A proline-rich loop offers a binder few hydrogen-bonding partners and has to be held largely by shape and hydrophobic contact. On YybR, a putative helix-turn-helix transcriptional regulator from Hyphomicrobiales, such a loop lies beside helices bearing polar and basic side chains, so a nanobody covering both must suit two kinds of chemistry. All structures and outcomes here are computed predictions, and real binding may differ.

Target sequence: MHPDHLPEDCRPISNLLSRIGDKWTILVMRVLEQGEPIRFKELHRAIGGISQRMLTVTLRHLERDGLVIRTVYPTIPPRVEYELSERGLGLQQAMVPLFEWTKDNARDIYQSQIAFDLAKDKAVT

Starting nanobody: EVQLVESGGRLVRTGGSLRLSCAASGSTFGIDLMGWFRQAPGKEREVVALIWVSDGSTWHADFVKGRFTISRDNAKNTVYLQMNSLKPEDTAVYYCAAIDLDRREPYWGQGTQVTVSS

Predicted structure:
Amino acid sequence: MHPDHLPEDCRPISNLLSRIGDKWTILVMRVLEQGEPIRFKELHRAIGGISQRMLTVTLRHLERDGLVIRTVYPTIPPRVEYELSERGLGLQQAMVPLFEWTKDNARDIYQSQIAFDLAKDKAVT
Amino acid sequence: EVQLVESGGRLVRTGGSLRLSCAASGSTFGIDLMGWFRQAPGKEREVVALIWVSDGSTWHADFVKGRFTISRDNAKNTVYLQMNSLKPEDTAVYYCAAIDLDRREPYWGQGTQVTVSS
Repeated sequence: MHPDHLPEDCRPISNLLSRIGDKWTILVMRVLEQGEPIRFKELHRAIGGISQRMLTVTLRHLERDGLVIRTVYPTIPPRVEYELSERGLGLQQAMVPLFEWTKDNARDIYQSQIAFDLAKDKAVT
Repeated sequence: EVQLVESGGRLVRTGGSLRLSCAASGSTFGIDLMGWFRQAPGKEREVVALIWVSDGSTWHADFVKGRFTISRDNAKNTVYLQMNSLKPEDTAVYYCAAIDLDRREPYWGQGTQVTVSS
């Protein structure tokens, strides 16, 4: 790539935003924001409705991105614990304003969707 | 409930190679990990390697890194332990295990004896 037109700021950012915008990723990070290492089964129980497979995949993506630290204690049975890295904590803090905006606007957005769908149905008559 | 059958344990010389197999049957619902453990005479059982059922990611104990590799064949529901550069201290009964991280106790196989001669 010519130095004046490096695409590095678009594609990596878009891929990361797609992953962190995932419902399960958001919920995992919110449970982990407490700062203490959490066992897999406690995470699974705390999120409710997530499958074991989806929790594992979500945690692996977060670990790969350096946002979550997985620690395996080779006891019997093995104990697997997770916590946010410093980078993960930074990301969680950066997302707080987004969560607040979403909370404040969710009802109005839903009303807009309803109004749009009703107007579209009437226009077809 | 899951049932596990190990095979492949035998006598080998130092520096040799061996592949252990663990065939899983029955219900694997809720199983997060499968793995290999070992127990040498007079010692406690220890974790050798783990593999996540969901995506095939692995974990290996430091004492076997570079020598042992865990893998899984999803179609056969079988887990393998490839053991290279074997040493006398690798002599042990090797157990396959299936692990539900929401439960306390692993499901264990019967074990297979690996003996490494000098």

Numbering runs sequentially along each chain, not by an antibody scheme. Every swap is made in the nanobody, on the current lead, meaning the best design up to that round.

## Round 1: positions 30 and 106

Glycine 30 goes to serine and proline 106 to tryptophan. In CDR1, the Gly30 backbone hydrogen-bonds to target Gln52, while Pro106 in CDR3 rests against target Pro77. The pair ranks far worse and is dropped. No reliable pose emerges, so neither swap can be singled out, though a bulky indole may crowd the target loop.

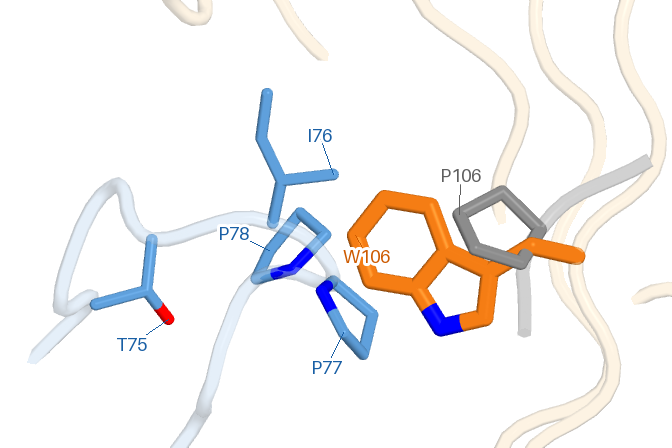
Proline 106 (gray) to tryptophan (orange), overlaid on the earlier pose beside target Thr75, Ile76, Pro77 and Pro78 (blue). In every panel, a dashed line is a polar contact in that particular model; the text goes by what most predictions agree on, which may be fewer bonds.

## Round 2: position 102

The swap is aspartate 102 to serine, at a CDR3 position that touches target Lys41 and hydrogen-bonds to target His44. Predicted binding is essentially unchanged, and the aspartate stays. Ser102 hydrogen-bonds to target Gln52 instead, which may offset the lost contacts.

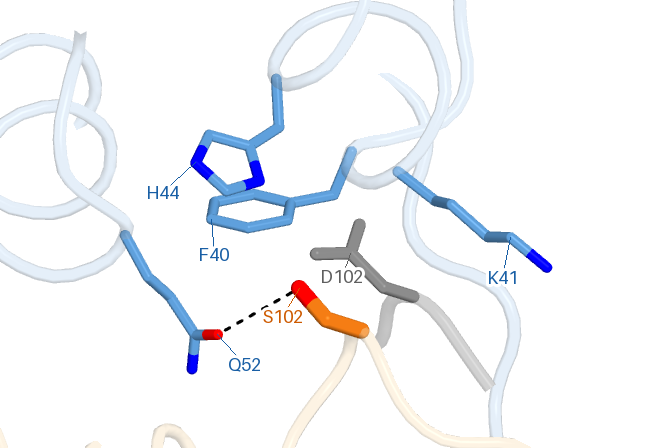
Aspartate 102 to serine, with target Phe40, Lys41, His44 and Gln52.

## Round 3: positions 59 and 100

This round combines tryptophan 59 to tyrosine with aspartate 100 to tyrosine. Trp59 in CDR2 covers target Val72 and Pro74, whereas Asp100 in CDR3 only grazes target Gln52. The variant ranks about level and is not adopted.

Tyr59 covers the same patch, suggesting that another aromatic ring can serve, and Tyr100 finds no lasting partner. Binder Ser54 leaves target Thr56, and binder Asp102 loses its hydrogen bond to target His44.

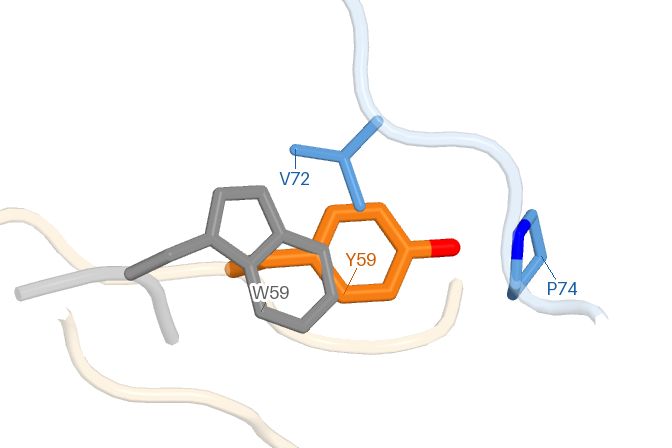
Tryptophan 59 to tyrosine, with target Val72 and Pro74.

## Round 4: positions 32 and 59

Aspartate 32 goes to serine and tryptophan 59 to threonine. Asp32 in CDR1 hydrogen-bonds to target Gln52, and Trp59 lies over target Val72 and Pro74. Together the swaps are predicted to diminish binding sharply, and both are discarded. The binder's placement becomes uncertain; either shortened side chain might fail to reach its partners.

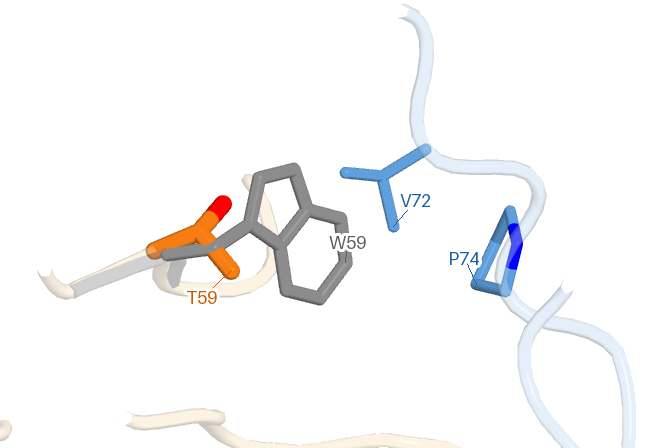
Tryptophan 59 to threonine, superposed on the earlier pose near target Val72 and Pro74.

## Round 5: positions 57 and 106

Serine 57 to asparagine accompanies proline 106 to phenylalanine. Ser57 in CDR2 touches and hydrogen-bonds to target Arg60, while Pro106 meets target Pro77. The variant underperforms heavily in silico and is set aside. It has no dependable pose. As in round 1, a rigid ring at 106 may fit poorly, but the accompanying swap could equally be responsible.

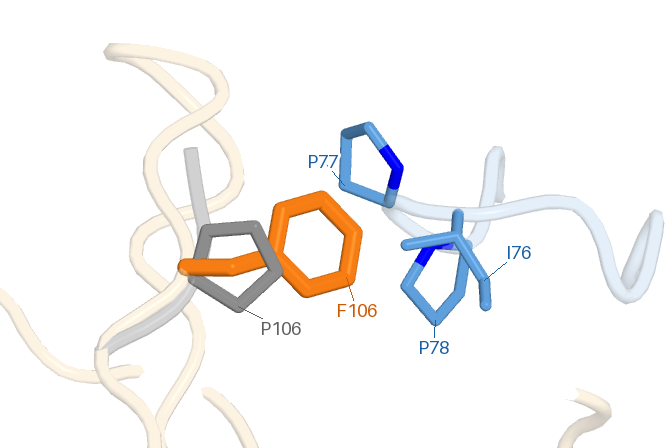
Proline 106 to phenylalanine, overlaid on the earlier pose with target Ile76, Pro77 and Pro78.

## Round 6: position 59

On its own, tryptophan 59 to alanine reduces the side chain over target Val72 and Pro74 to a methyl group. This design is predicted to bind far more weakly, so Trp59 remains. Its position on the target is unresolved, but the single swap suggests that covering this nonpolar patch helps anchor the nanobody.

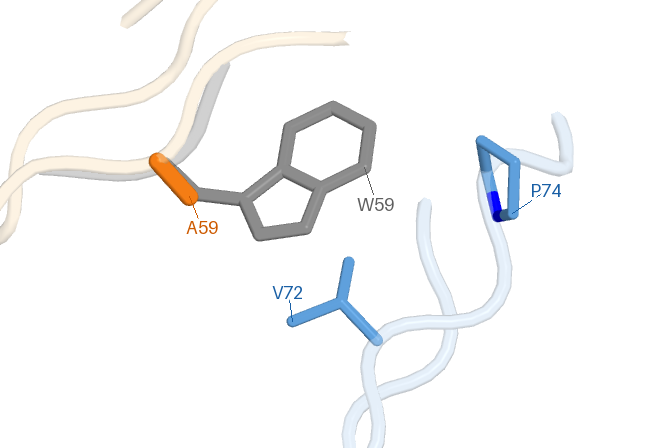
Tryptophan 59 to alanine, set on the earlier pose beside target Val72 and Pro74.

## Round 7: position 52

Tryptophan 52 goes to phenylalanine in CDR2, where the indole contacts target Thr56, Arg70 and Val80. The swap is predicted to boost binding, and this design becomes the current lead.

Phe52 keeps target Arg70 and Val80 and trades Thr56 for Val72. The smaller ring probably sits better against the valines of the target's strands. The gain comes despite the loss of a salt bridge between binder Asp55 and target Arg60.

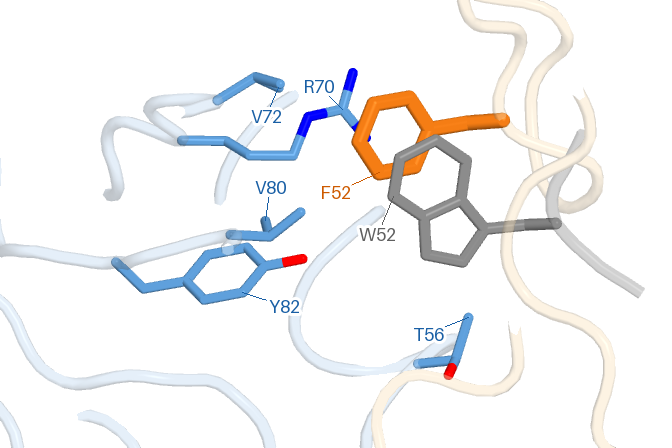
Tryptophan 52 to phenylalanine, with target Thr56, Arg70, Val72, Val80 and Tyr82.

## Round 8: position 52

Phenylalanine 52 to proline replaces the ring lying against target Arg70, Val72 and Val80. The result ranks far worse, and Phe52 is retained. No trustworthy complex is predicted. Proline likely cannot span that surface, and its constrained backbone may distort CDR2.

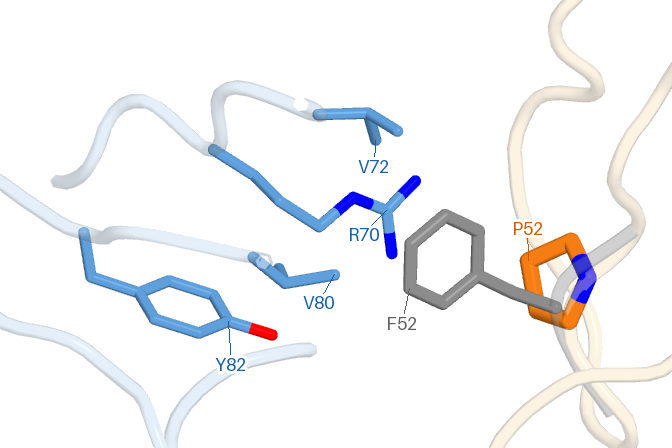
Phenylalanine 52 to proline, overlaid on the earlier pose with target Arg70, Val72, Val80 and Tyr82.

## Round 9: position 59

Next comes tryptophan 59 to aspartate, again opposite target Val72 and Pro74. Predicted binding diminishes steeply, leaving the current lead in place. The variant cannot be placed with confidence. A short carboxylate presumably gives up hydrophobic contact and is costly to bury without a polar partner.

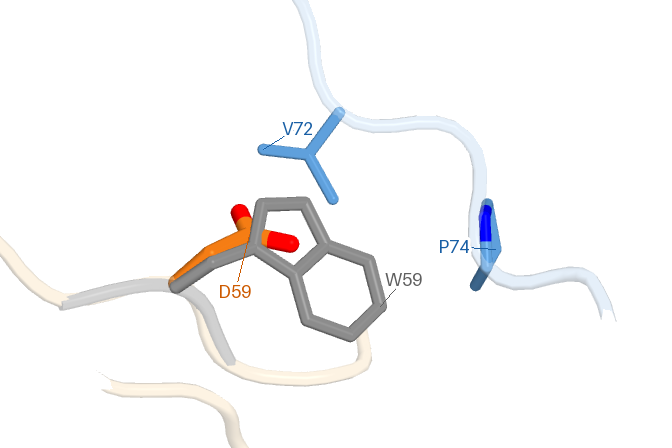
Tryptophan 59 to aspartate, superposed on the earlier pose by target Val72 and Pro74.

## Round 10: positions 99 and 106

In CDR3, isoleucine 99 goes to valine and proline 106 to methionine. Ile99 touches target Pro78, and Pro106 touches target Pro77. The pair outperforms the current lead in silico, and both swaps carry forward.

Val99 still meets Pro78, while Met106 extends along target Ile76, Pro77 and Pro78. Flexible methionine may follow this loop better than the aromatic rings tried earlier, although its effect cannot be separated from that of Val99.

Elsewhere, binder Leu33 and Asp102 pick up contacts with target Pro78 and Lys41 respectively, and binder Arg104 approaches the similarly charged target Arg39. Binder Gly30 and Asp32 lose their hydrogen bonds to target Gln52, and binder Leu101 leaves target Phe40.

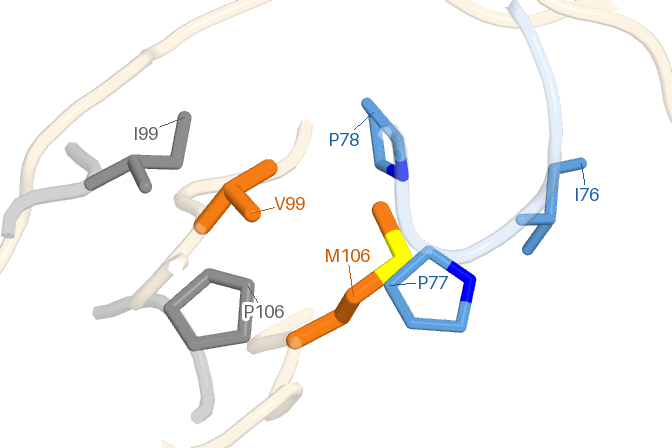
Proline 106 to methionine and isoleucine 99 to valine, with target Ile76, Pro77 and Pro78.

## Round 11: position 50

Leucine 50 to tryptophan alters a CDR2 residue that rests on target Pro78. The variant is predicted to bind much more weakly and is dropped. With no settled pose to inspect, a plausible reading is that the indole is too large for the space beside the proline.

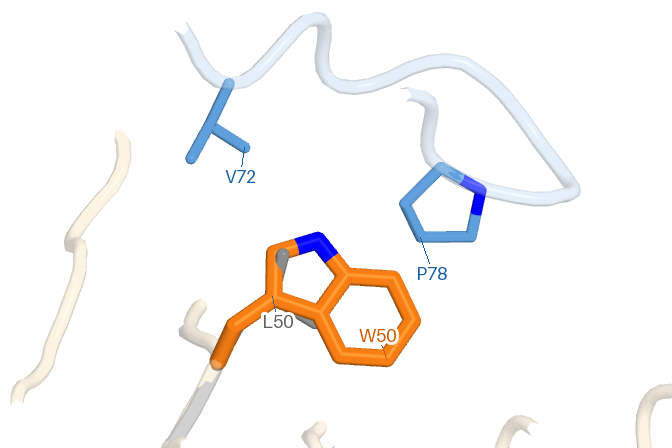
Leucine 50 to tryptophan, overlaid on the earlier pose with target Val72 and Pro78.

## Round 12: position 59

Tryptophan 59 to threonine is now tried alone, at the contact with target Val72 and Pro74. It ranks worse, and the tryptophan stays. Thr59 only brushes Val72 and no longer reaches Pro74, consistent with this patch needing a broad side chain. The drop is smaller than in round 4, which had an extra swap and a different parent design.

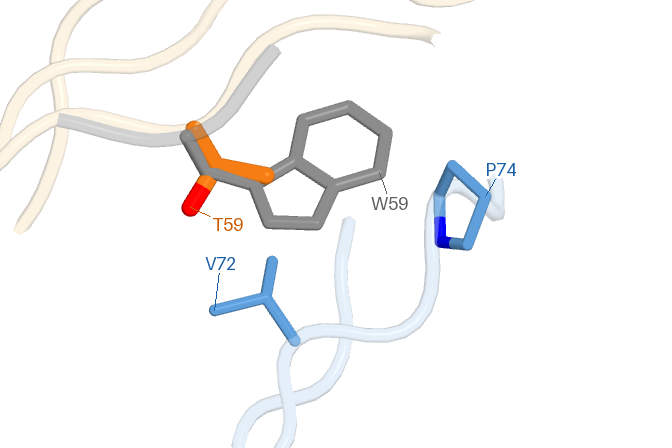
Tryptophan 59 to threonine, with target Val72 and Pro74.

## Round 13: positions 50 and 55

The swaps are leucine 50 to aspartate and aspartate 55 to isoleucine, both in CDR2. Leu50 contacts target Pro78, and Asp55 lies against target Arg60. In silico the pair underperforms by a wide margin, and neither is kept. The binding mode is uncertain. A charge beside the proline could be to blame, as could losing an acid near the arginine.

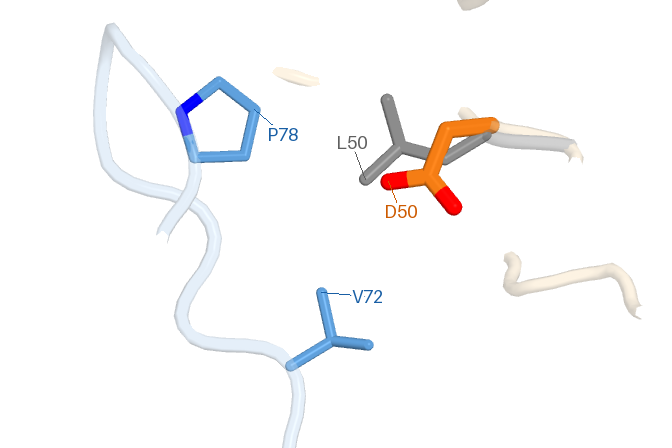
Leucine 50 to aspartate, set on the earlier pose near target Val72 and Pro78.

## Round 14: positions 56 and 104

Glycine 56 goes to aspartate and arginine 104 to valine. Gly56 in CDR2 has no consistent target contact, while Arg104 in CDR3 sits near target Arg39. This design is predicted to bind more tightly and takes over as the current lead.

Val104 nestles against target Lys41 and Pro77, whereas Asp56 finds no regular partner. Binder Gly30 and Asp32 regain their hydrogen bonds to target Gln52, and the backbone of binder Ser54 bonds to target Arg60, though binder Asp102 leaves Lys41. Replacing charge repulsion with nonpolar contact is a likely explanation, but Asp56 may also contribute.

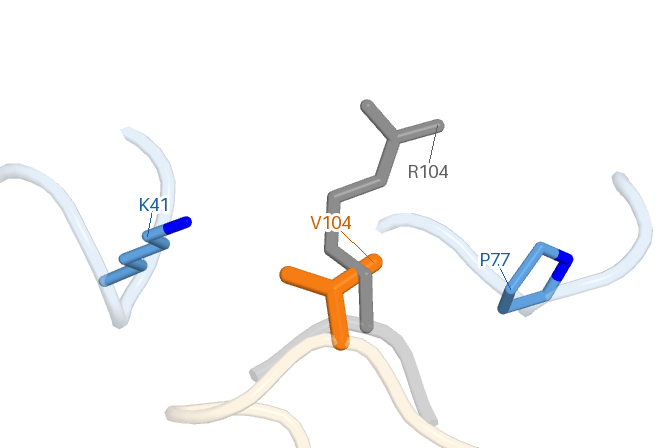
Arginine 104 to valine, with the previous binder overlaid on the new pose beside target Lys41 and Pro77.

## Round 15: positions 101 and 102

Leucine 101 to isoleucine joins aspartate 102 to glutamate in CDR3. At this stage Leu101 touches target Phe40 and Val80, and Asp102 fits against target Phe40, His44 and Gln52, hydrogen-bonding to the histidine. The variant ranks far worse and is discarded.

Ile101 keeps Phe40 but loses Val80, and Glu102 retains only His44, hydrogen bond included. Both swaps preserve chemical character, so branching, length or both probably matter here.

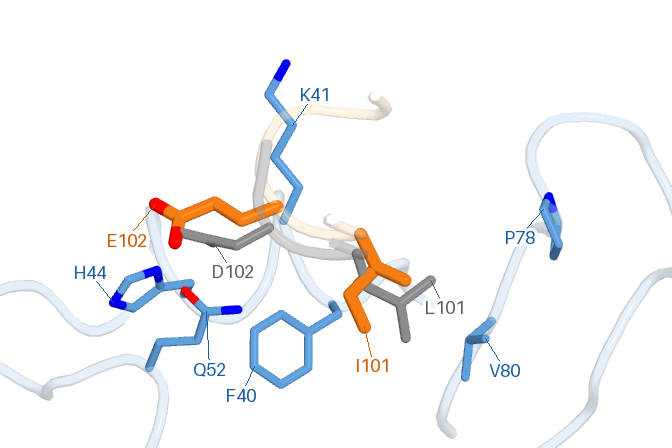
Leucine 101 to isoleucine and aspartate 102 to glutamate, with target Phe40, Lys41, His44, Gln52, Pro78 and Val80.

## Round 16: position 33

Leucine 33 to valine shortens a CDR1 side chain that reaches target Pro78. The ranking hardly moves, and Leu33 remains. Val33 makes no sustained contact, suggesting that this one is dispensable, perhaps because other binder residues also surround Pro78.

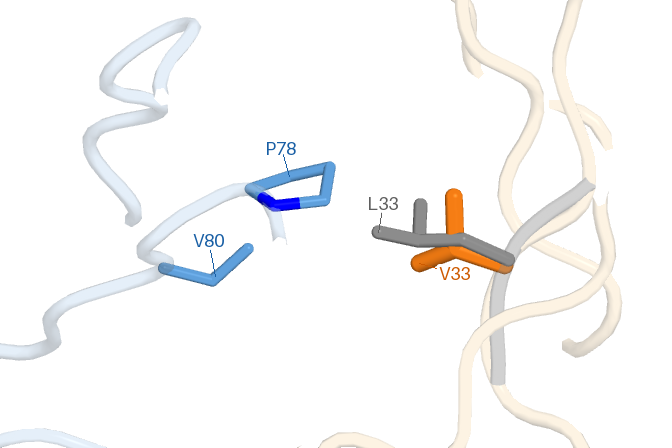
Leucine 33 to valine, with target Pro78 and Val80.

## Round 17: positions 52 and 59

Phenylalanine 52 goes to histidine and tryptophan 59 to glutamine. Phe52 contacts target Arg70, Val72 and Val80, and Trp59 covers target Val72 and Pro74. The combination is predicted to diminish binding greatly and is not kept. No clear pose results. Both replacements are more polar and probably suit the valines less well, though their shares of the loss are unknown.

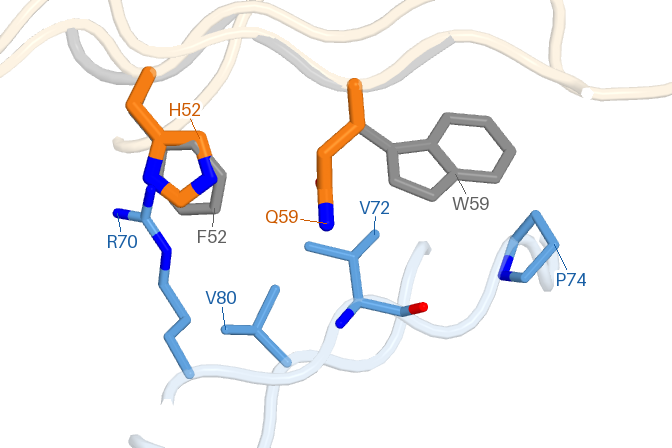
Phenylalanine 52 to histidine and tryptophan 59 to glutamine, overlaid on the earlier pose with target Arg70, Val72, Pro74 and Val80.

## Round 18: positions 33 and 100

Leucine 33 to lysine is paired with aspartate 100 to tyrosine. Leu33 touches target Pro78, and Asp100 skims target Gln52. The design falls far behind the current lead in silico, and its placement is unreliable. Because Tyr100 is tolerated in round 3, suspicion falls on the lysine's charge beside Pro78, but that swap is never tested alone.

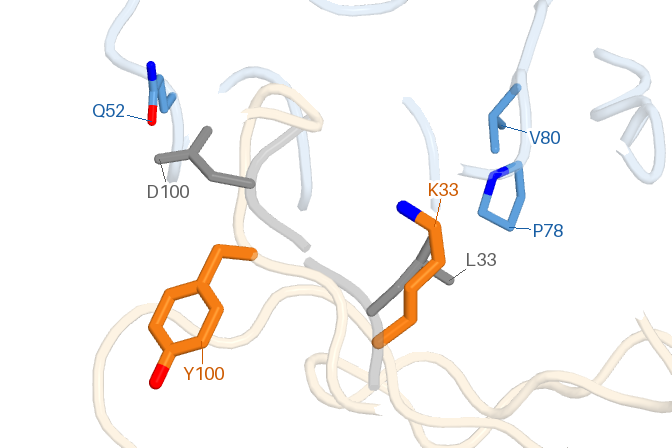
Leucine 33 to lysine and aspartate 100 to tyrosine, superposed on the earlier pose with target Gln52, Pro78 and Val80.

## The resulting design and the target's preferences

The best design overall comes from round 14. It ranks far better than the start, has a confidently predicted interface, and differs by Phe52, Asp56, Val99, Val104 and Met106.

Final sequence: EVQLVESGGRLVRTGGSLRLSCAASGSTFGIDLMGWFRQAPGKEREVVALIFVSDDSTWHADFVKGRFTISRDNAKNTVYLQMNSLKPEDTAVYYCAAVDLDRVEMYWGQGTQVTVSS

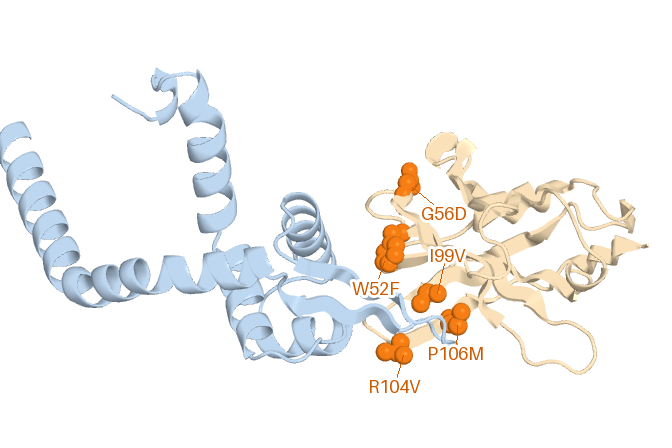
The whole final complex, with the target pale blue, the binder pale orange and side chains that differ from the start as orange spheres.

The predictions favor aromatic cover for the target's strands and adjoining Pro74: phenylalanine at binder position 52 and tryptophan at 59, where tyrosine also appears acceptable. Around target Ile76, Pro77 and Pro78 they favor moderately sized nonpolar side chains, namely binder Leu50, Val99, Val104 and Met106, alongside the untested framework contacts of Phe37, Arg45 and Trp108.

Toward the helices, the favored design keeps binder Leu101 against target Phe40 and Val80, with hydrogen bonds from binder Asp102 to target His44 and from binder Gly30 and Asp32 to target Gln52.

The predictions argue against small or polar residues at binder position 59, proline at 52 and tryptophan at 50. Less certainly, because the evidence comes from paired swaps, they disfavor charge at 33 or 50, histidine at 52, arginine at 104, aromatic rings at 106, and reshaping 101 and 102 together.